# A minibinder interface on Clostridium botulinum CLH_1126

The binder covers a mostly helical surface of the UPF0297 protein CLH_1126 from Clostridium botulinum. A stripe of methionine, leucine and isoleucine runs along the target's N-terminal region and joins a leucine patch from later in the chain, with polar and charged residues along its edges. The 76-residue minibinder meets this surface mainly through its helices 1 and 3.

Target sequence: MSKNIEHTMQFDLNKTKEALTKAILTEVYDSLQQKGYNPINQLVGYLISGDPTYITNYNGARALVRKLERDEILEEVIKSYLEIK

Starting binder sequence: PSIEEKLKEIKKLIEEIVKRLEEKGGKKEARKLAKKLYDLAIELVKEYPDISEELKKTLKQIIRFAKIIIEEIKNQ

Here is the predicted structure of the unmutated complex.
Amino acid sequence: MSKNIEHTMQFDLNKTKEALTKAILTEVYDSLQQKGYNPINQLVGYLISGDPTYITNYNGARALVRKLERDEILEEVIKSYLEIK
Amino acid sequence: PSIEEKLKEIKKLIEEIVKRLEEKGGKKEARKLAKKLYDLAIELVKEYPDISEELKKTLKQIIRFAKIIIEEIKNQ
């Protein structure tokens, strides 16, 4: 695979992986919002504490966050915010 | 198909998965696409040992997210 093609494909793949992470987190966000929580407050509490009870059971959101790696989530959020690839 | 074609297919699958997750009632199709994504990404990691460590790491993260979608994203 040529160097230029690999570099372009790595960039594209990073962007799509970021989008996938965002879509998964959005599912959790929507569940929290539908249950009447402030979703940001609950997600921040979860990320800081590791305590999944911040996340509603509704729509399976708690089971979903139990399967996510918090360090992987934080890495993607920080990279996205700082626009780092 | 070449590795380049397979990586383009991975990109396409992820884009469609994201679209389906945003659609009302799209979770069933998103899981179906995630099964395809999982299989293809596993194939790339196993069959192309010469890919860069950065690309391999990215593919492994994609495999993890595909598995989460298959197992944890439920129908409405």
């Amino acid at each position: 695979m040529s160097k230029n093609i690999e570099h372009t494909m790595q960039f594209d793949l990073n962007k799509t992986k970021e989008a996938l992470t965002k879509a998964i987190l959005t599912e959790v966000y929507d569940s929290l919002q539908q249950k009447g929580y402030n979703p940001i407050n609950q997600l921040v509490g979860y990320l800081i504490s590791g305590d999944p009870t911040y996340i509603t059971n509704y729509n399976g959101a708690r089971a979903l966050v139990r399967k996510l790696e918090r360090d992987e989530i934080l890495e993607e959020v920080i990279k996205s915010y700082l626009e780092i690839k | 198909p070449s590795i380049e074609e397979k990586l383009k297919e991975i990109k396409k699958l992820i884009e469609e998965i994201v679209k389906r997750l945003e659609e009302k009632g799209g979770k069933k199709e998103a899981r179906k696409l995630a099964k395809k994504l999982y299989d293809l990404a596993i194939e790339l990691v196993k069959e192309y040992p010469d890919i860069s460590e950065e690309l391999k790491k990215t593919l492994k993260q994609i495999i993890r997210f595909a598995k989460i979608i298959i197992e944890e994203i439920k129908n409405q």

All structures and binding effects here are computed predictions, not measurements. Each mutant is built on and compared with the baseline, the best design so far. Target residues are always marked as such, and all others belong to the binder.

## The polar edge of helix 3

The first mutant swaps glutamate 54 to tyrosine and arginine 64 to tyrosine, and predicted affinity is essentially unchanged. The binder shifts, with position 54 moving from target Gln10 to target Glu6. Position 64 trades its salt bridge with target Glu72 for a hydrogen bond to the backbone of target Lys67, which may compensate.

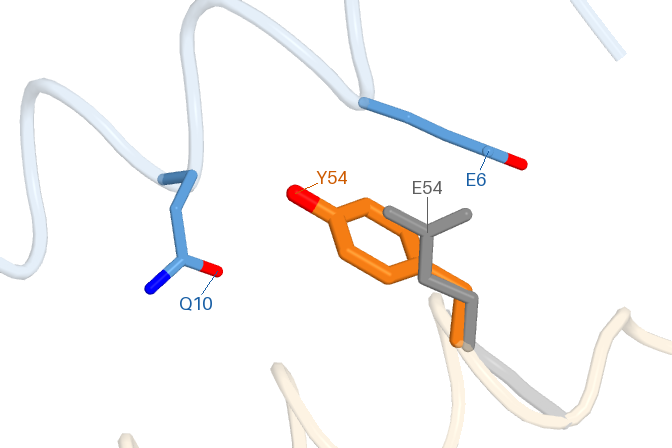
Glutamate 54 to tyrosine near target Glu6 and Gln10, with the old binder laid onto the new pose, the old side chain gray, the new one orange and target residues blue. These views use one predicted model apiece and draw its polar contacts as dashes; the text counts only contacts that most of the models share.

Swapping glutamate 54 to valine and glutamine 61 to valine also leaves the prediction level. Val54 still rests against target Gln10. Val61 stays against target Lys17 and Glu72 but cannot hydrogen-bond to the lysine, suggesting that this bond is dispensable.

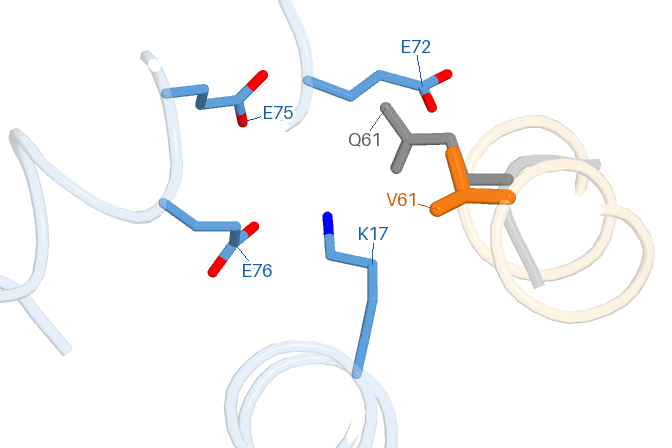
Glutamine 61 to valine beside target Lys17 and Glu72.

Glutamine 61 to valine, paired with arginine 64 to lysine, comes out behind in the prediction. Lys64 keeps the salt bridge with target Glu72, but the binder shifts, bringing Val61 onto target Leu13 and taking Ile3 and Leu7 off target Met1. Since Val61 is tolerated in the previous mutant, the lysine or the combination is the likelier cause.

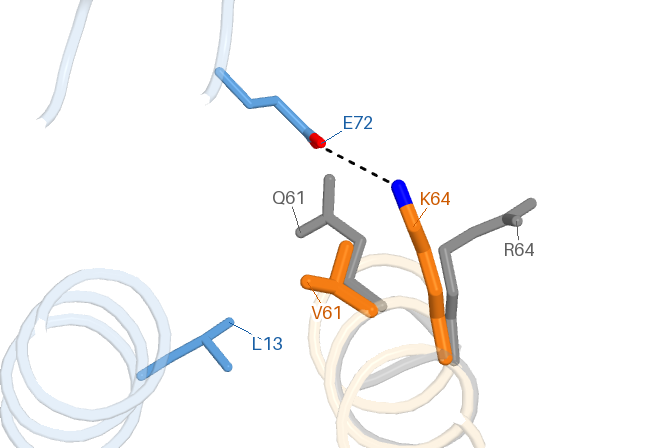
Glutamine 61 to valine and arginine 64 to lysine near target Leu13 and Glu72, with the old binder overlaid on the new pose.

## Helix 1 and the leucine patch

With leucine 21 to tyrosine and isoleucine 68 to tyrosine, predicted affinity decreases sharply. In the baseline, Leu21 on helix 1 only grazes target Ala23 and Glu27, while Ile68 on helix 3 nestles against target Leu64, Lys67 and Leu68. A tyrosine may crowd that patch, but the mutant cannot be placed reliably on the target, so its contacts are unknown.

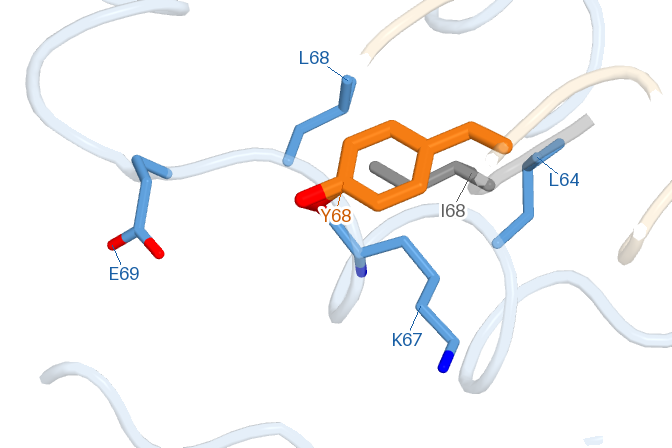
Isoleucine 68 to tyrosine with target Leu64, Lys67 and Leu68.

Glutamate 4 to histidine with isoleucine 68 to glutamine is strongly disfavored by the calculation. Glu4, early in helix 1, lies against target Ile5 in the baseline, and again no dependable bound arrangement emerges for the mutant. Both this pair and the last remove Ile68, which suggests a need for an aliphatic side chain there, though neither isolates it.

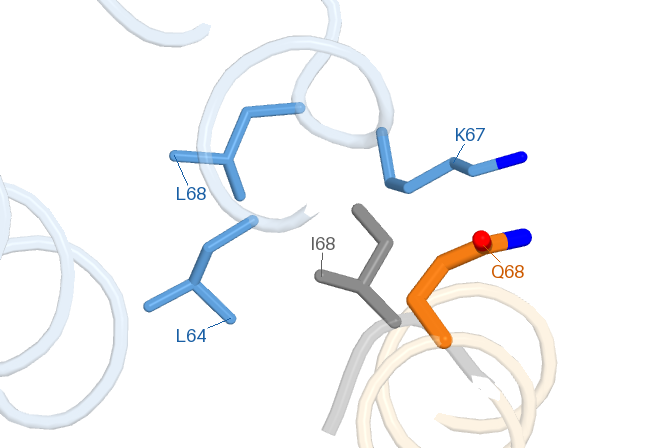
Isoleucine 68 to glutamine with target Leu64, Lys67 and Leu68.

## The middle of the hydrophobic stripe

Swapping isoleucine 14 to valine and isoleucine 42 to valine is expected to enhance affinity greatly, and this mutant becomes the baseline. Val14 on helix 1 touches target Thr16 and Leu20 as isoleucine does, while position 42 on helix 2 has no lasting target contact with either side chain. Elsewhere, Leu7 and Leu55 gain target Leu13 and Leu55 gains target Met9, though some helix 1 contacts disappear. The smaller side chains may let the helices settle better on the stripe, but their contributions cannot be separated.

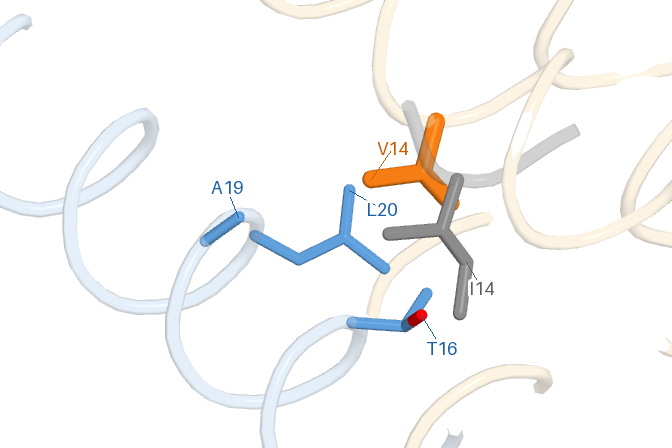
Isoleucine 14 to valine beside target Thr16, Ala19 and Leu20.

The next mutant combines lysine 6 to leucine, lysine 60 to arginine and phenylalanine 65 to alanine. Predicted affinity increases, and all three swaps carry forward. Positions 6 and 60 make no steady contact with the target. On helix 3, Phe65 spans target Lys17, Leu20, Ile24 and Leu68, whereas Ala65 reaches only target Leu20. Meanwhile Ile68 gains target Ile24, and Thr58 hydrogen-bonds to target Asn14. These adjustments may offset the missing ring, but the contacts do not clearly explain the gain.

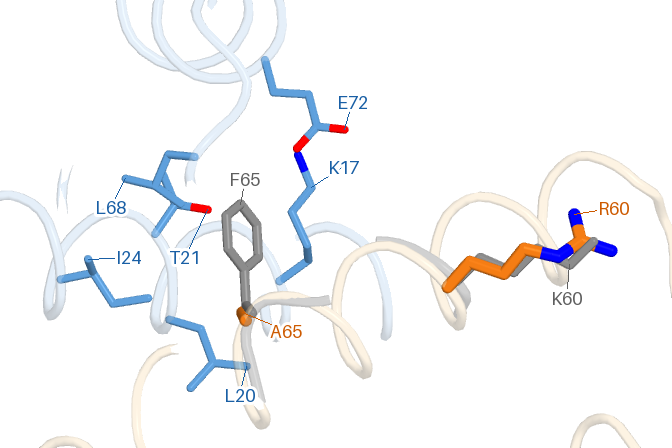
Phenylalanine 65 to alanine and lysine 60 to arginine, with target Lys17, Leu20, Ile24 and Leu68.

## The charged rim

Together, lysine 27 to tyrosine, glutamate 54 to leucine and glutamate 71 to tryptophan fall far behind in the prediction. On helix 2, Tyr27 replaces a salt bridge to target Glu27 with packing and hydrogen bonds to target Ala23 and Glu27. On helix 3, Trp71 gives up the salt bridge to target Lys67 and finds no stable partner. The binder shifts, and position 54 moves from target Gln10 to target Glu6. The lost charge pairs plausibly help hold the binder in register.

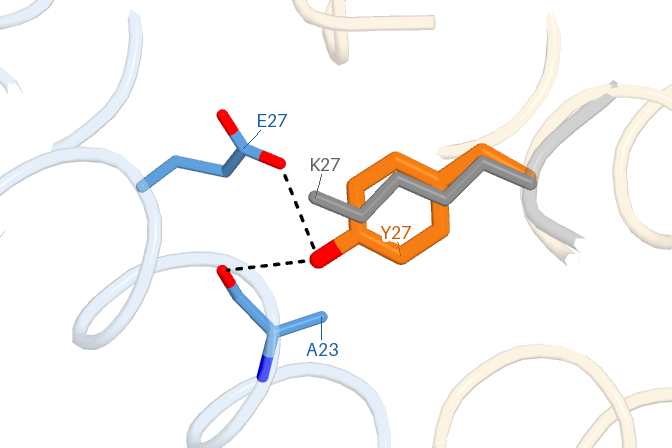
Lysine 27 to tyrosine near target Ala23 and Glu27, with the old binder overlaid on the new pose.

Lysine 27 to tyrosine with glutamine 61 to tryptophan is expected to reduce affinity. Tyr27 again substitutes a hydrogen bond for the salt bridge to target Glu27. Trp61 adds contact with target Leu20, Thr21 and Leu68 but lacks the glutamine's hydrogen bond to target Glu72, and neighboring Ile62 loses target Lys17 and Leu20. The ring may displace useful packing, or the missing charge at position 27 may be the cost.

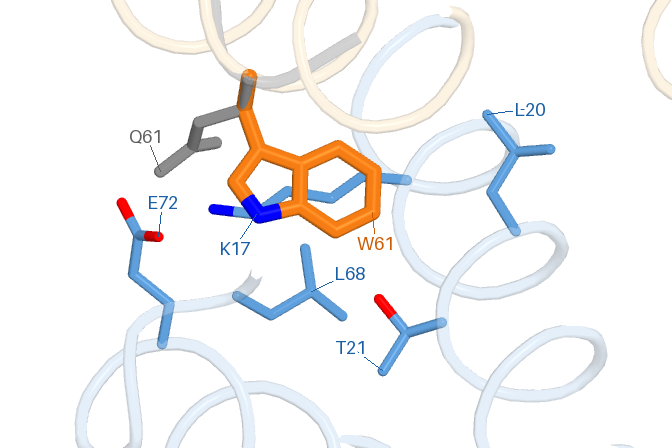
Glutamine 61 to tryptophan among target Lys17, Leu20, Thr21, Leu68 and Glu72.

## Along the hydrophobic stripe

Lysine 11 to glutamine with alanine 65 to leucine is favored by the calculation and becomes the baseline. Position 11 on helix 1 stays marginal, brushing target Thr16 and now target Asp12. Leu65 keeps target Leu20 and extends to target Ile24, while Thr58 regains target Lys17. Better filling of this nonpolar site is a likely explanation, although Gln11 may contribute.

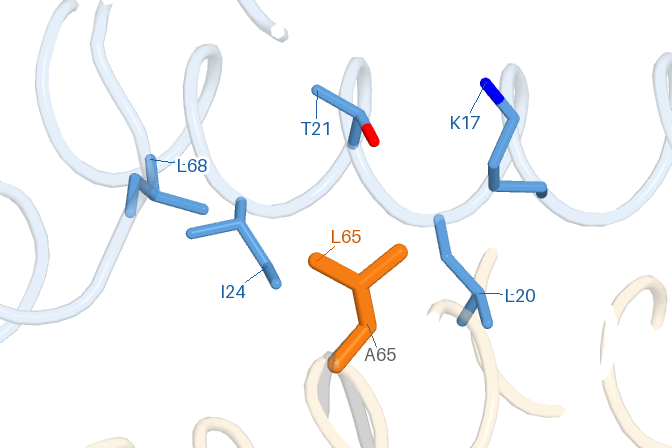
Alanine 65 to leucine beside target Leu20, Ile24 and their neighbors.

After swapping leucine 21 to tyrosine and leucine 37 to isoleucine, predicted affinity decreases. Tyr21 engages more than the leucine does, lying against target Ala23 and Thr26 and hydrogen-bonding to the alanine's backbone. Ile37 on helix 2 keeps target Leu20 and adds target Thr16. However, Val14 leaves target Leu20, and hydrogen bonds from Ser52 to target Glu6 and from the Leu55 backbone to target Gln10 disappear. The local gains seem to come at the expense of the wider fit.

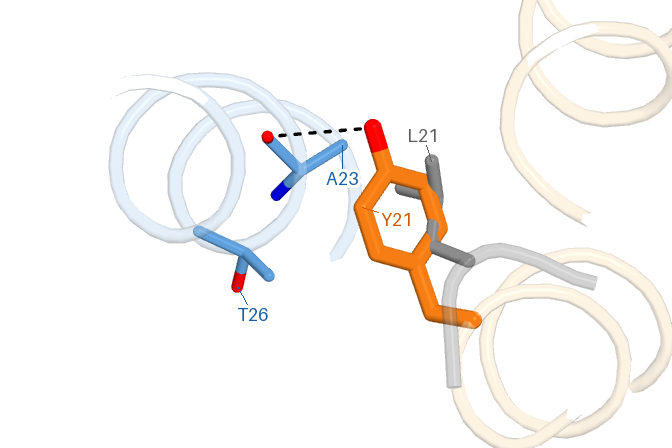
Leucine 21 to tyrosine near target Ala23 and Thr26, with the old binder overlaid on the new pose.

A mutant with glutamine 11 to phenylalanine, valine 14 to phenylalanine and leucine 55 to tyrosine is expected to reduce affinity severely. Phe11 reaches target Thr8 and Met9, and Phe14 leaves target Leu20 for target Asp12 and Leu13. Tyr55, near the start of helix 3, loses the backbone hydrogen bond to target Gln10 and bonds to the backbone of target Ser2 and Glu6 instead. The binder shifts, probably because the rings are too bulky for the baseline arrangement.

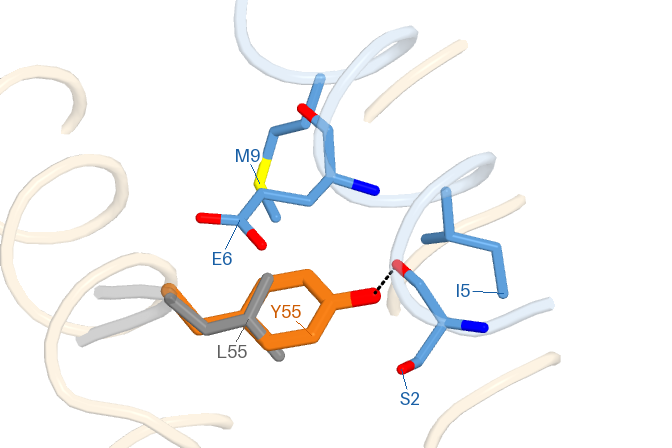
Leucine 55 to tyrosine near target Ser2, Ile5, Glu6 and Met9, with the old binder overlaid on the new pose.

## The contact face of helix 3

Glutamate 54 to serine with leucine 65 to glutamine is disfavored by the calculation. Ser54 turns packing against target Gln10 into a hydrogen bond. Gln65 remains against target Leu20 and Ile24 and hydrogen-bonds to target Thr21, while Leu37 loses target Leu20 and Thr58 loses target Lys17. The new bonds may not repay the cost of taking an amide out of water and placing it against nonpolar residues.

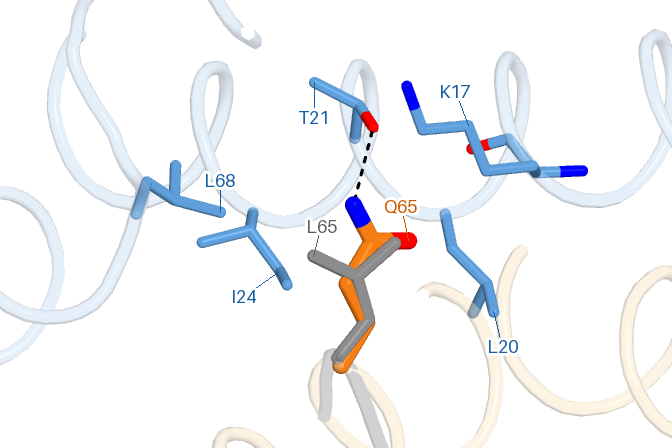
Leucine 65 to glutamine beside target Leu20, Thr21 and Ile24.

With glutamate 4 to isoleucine and leucine 65 to tyrosine, predicted affinity holds about steady. Glu4 only skims target Ile5, whereas Ile4 rests on target Met9. Tyr65 keeps target Leu20 and Ile24, adds target Lys17 and Thr21, and hydrogen-bonds to target Glu72. Losses elsewhere, including Ile68 against target Leu68, may cancel these gains.

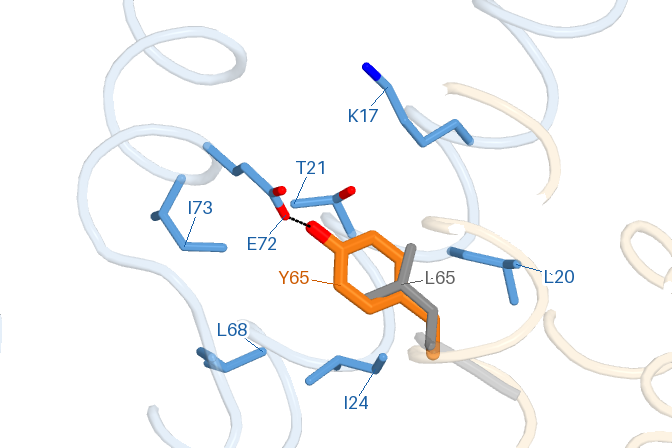
Leucine 65 to tyrosine among target Lys17, Leu20, Thr21, Ile24 and Glu72.

Leucine 65 to lysine with isoleucine 68 to leucine comes out roughly even in the prediction. Lys65 still covers target Leu20 and Ile24 and forms a salt bridge with target Glu72, so its hydrocarbon stem apparently stands in for leucine while its charge finds a partner. Leu68 loses target Ile24 but retains target Lys67 and Leu68, consistent with an aliphatic preference there.

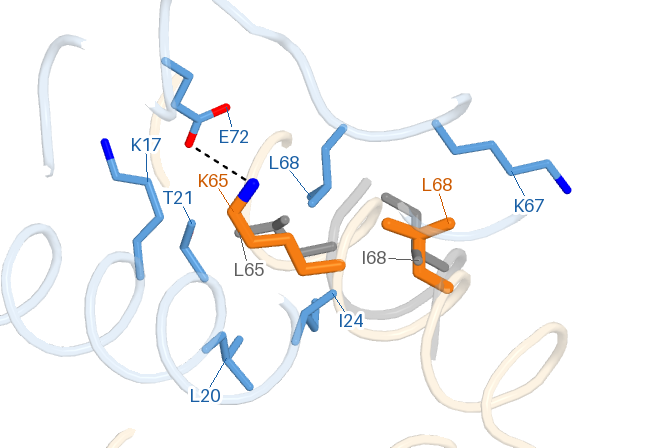
Leucine 65 to lysine and isoleucine 68 to leucine, with target Leu20, Ile24, Lys67, Leu68 and Glu72.

Swapping glutamate 54 to arginine and glutamine 61 to aspartate makes little difference to predicted affinity. Position 54 stays against target Gln10 despite its reversed charge. Asp61 gains a salt bridge with target Lys17, but the hydrogen bond to target Glu72 gives way to a close approach of like charges. Attraction and repulsion probably balance.

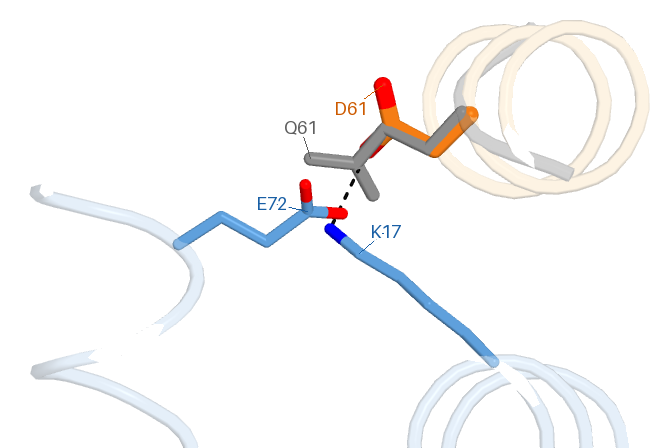
Glutamine 61 to aspartate beside target Lys17 and Glu72.

## The whole interface

The best design is the baseline established by lysine 11 to glutamine and alanine 65 to leucine. It differs from the start by Leu6, Gln11, Val14, Val42, Arg60 and Leu65, and comes out far ahead of it in the prediction, with a confidently modelled interface.

Final binder sequence: PSIEELLKEIQKLVEEIVKRLEEKGGKKEARKLAKKLYDLAVELVKEYPDISEELKKTLRQIIRLAKIIIEEIKNQ

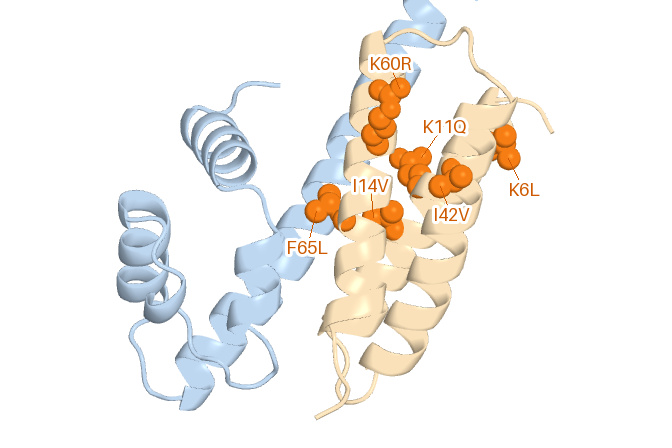
The final complex, with the target pale blue, the binder pale orange and side chains that differ from the start as orange spheres.

The predictions favor modest aliphatic side chains along the stripe of target Met9, Leu13, Leu20 and Ile24, supplied by binder Ile3, Leu7, Val14, Leu37, Leu55, Leu59, Ile62, Leu65 and Ile69. Position 68 suits isoleucine or leucine against target Lys67 and Leu68. Position 65 does well with leucine and also tolerates tyrosine or lysine, whose polar tips reach target Glu72.

Around this core, the favored design keeps hydrogen bonds from Ser52 to target Glu6, and from Thr58 and the Leu55 backbone to target Gln10. It also matches charges, with Lys27 facing target Glu27, Arg64 facing target Glu72, and binder Glu71 and Glu72 facing target Lys67. Positions 54 and 61 accept varied side chains without predicted gain.

The calculation disfavors mutants that put aromatic rings at positions 11, 14 and 55 together, tyrosine at 21, tryptophan at 61, glutamine at 65, or tyrosine or glutamine at 68. The same holds for those that pair Val61 with Lys64 or remove the charges at 27 and 71. All of these swaps come in combinations, so individual blame is uncertain. Overall, the predictions favor preserving the fit along the whole stripe over adding contacts at one spot.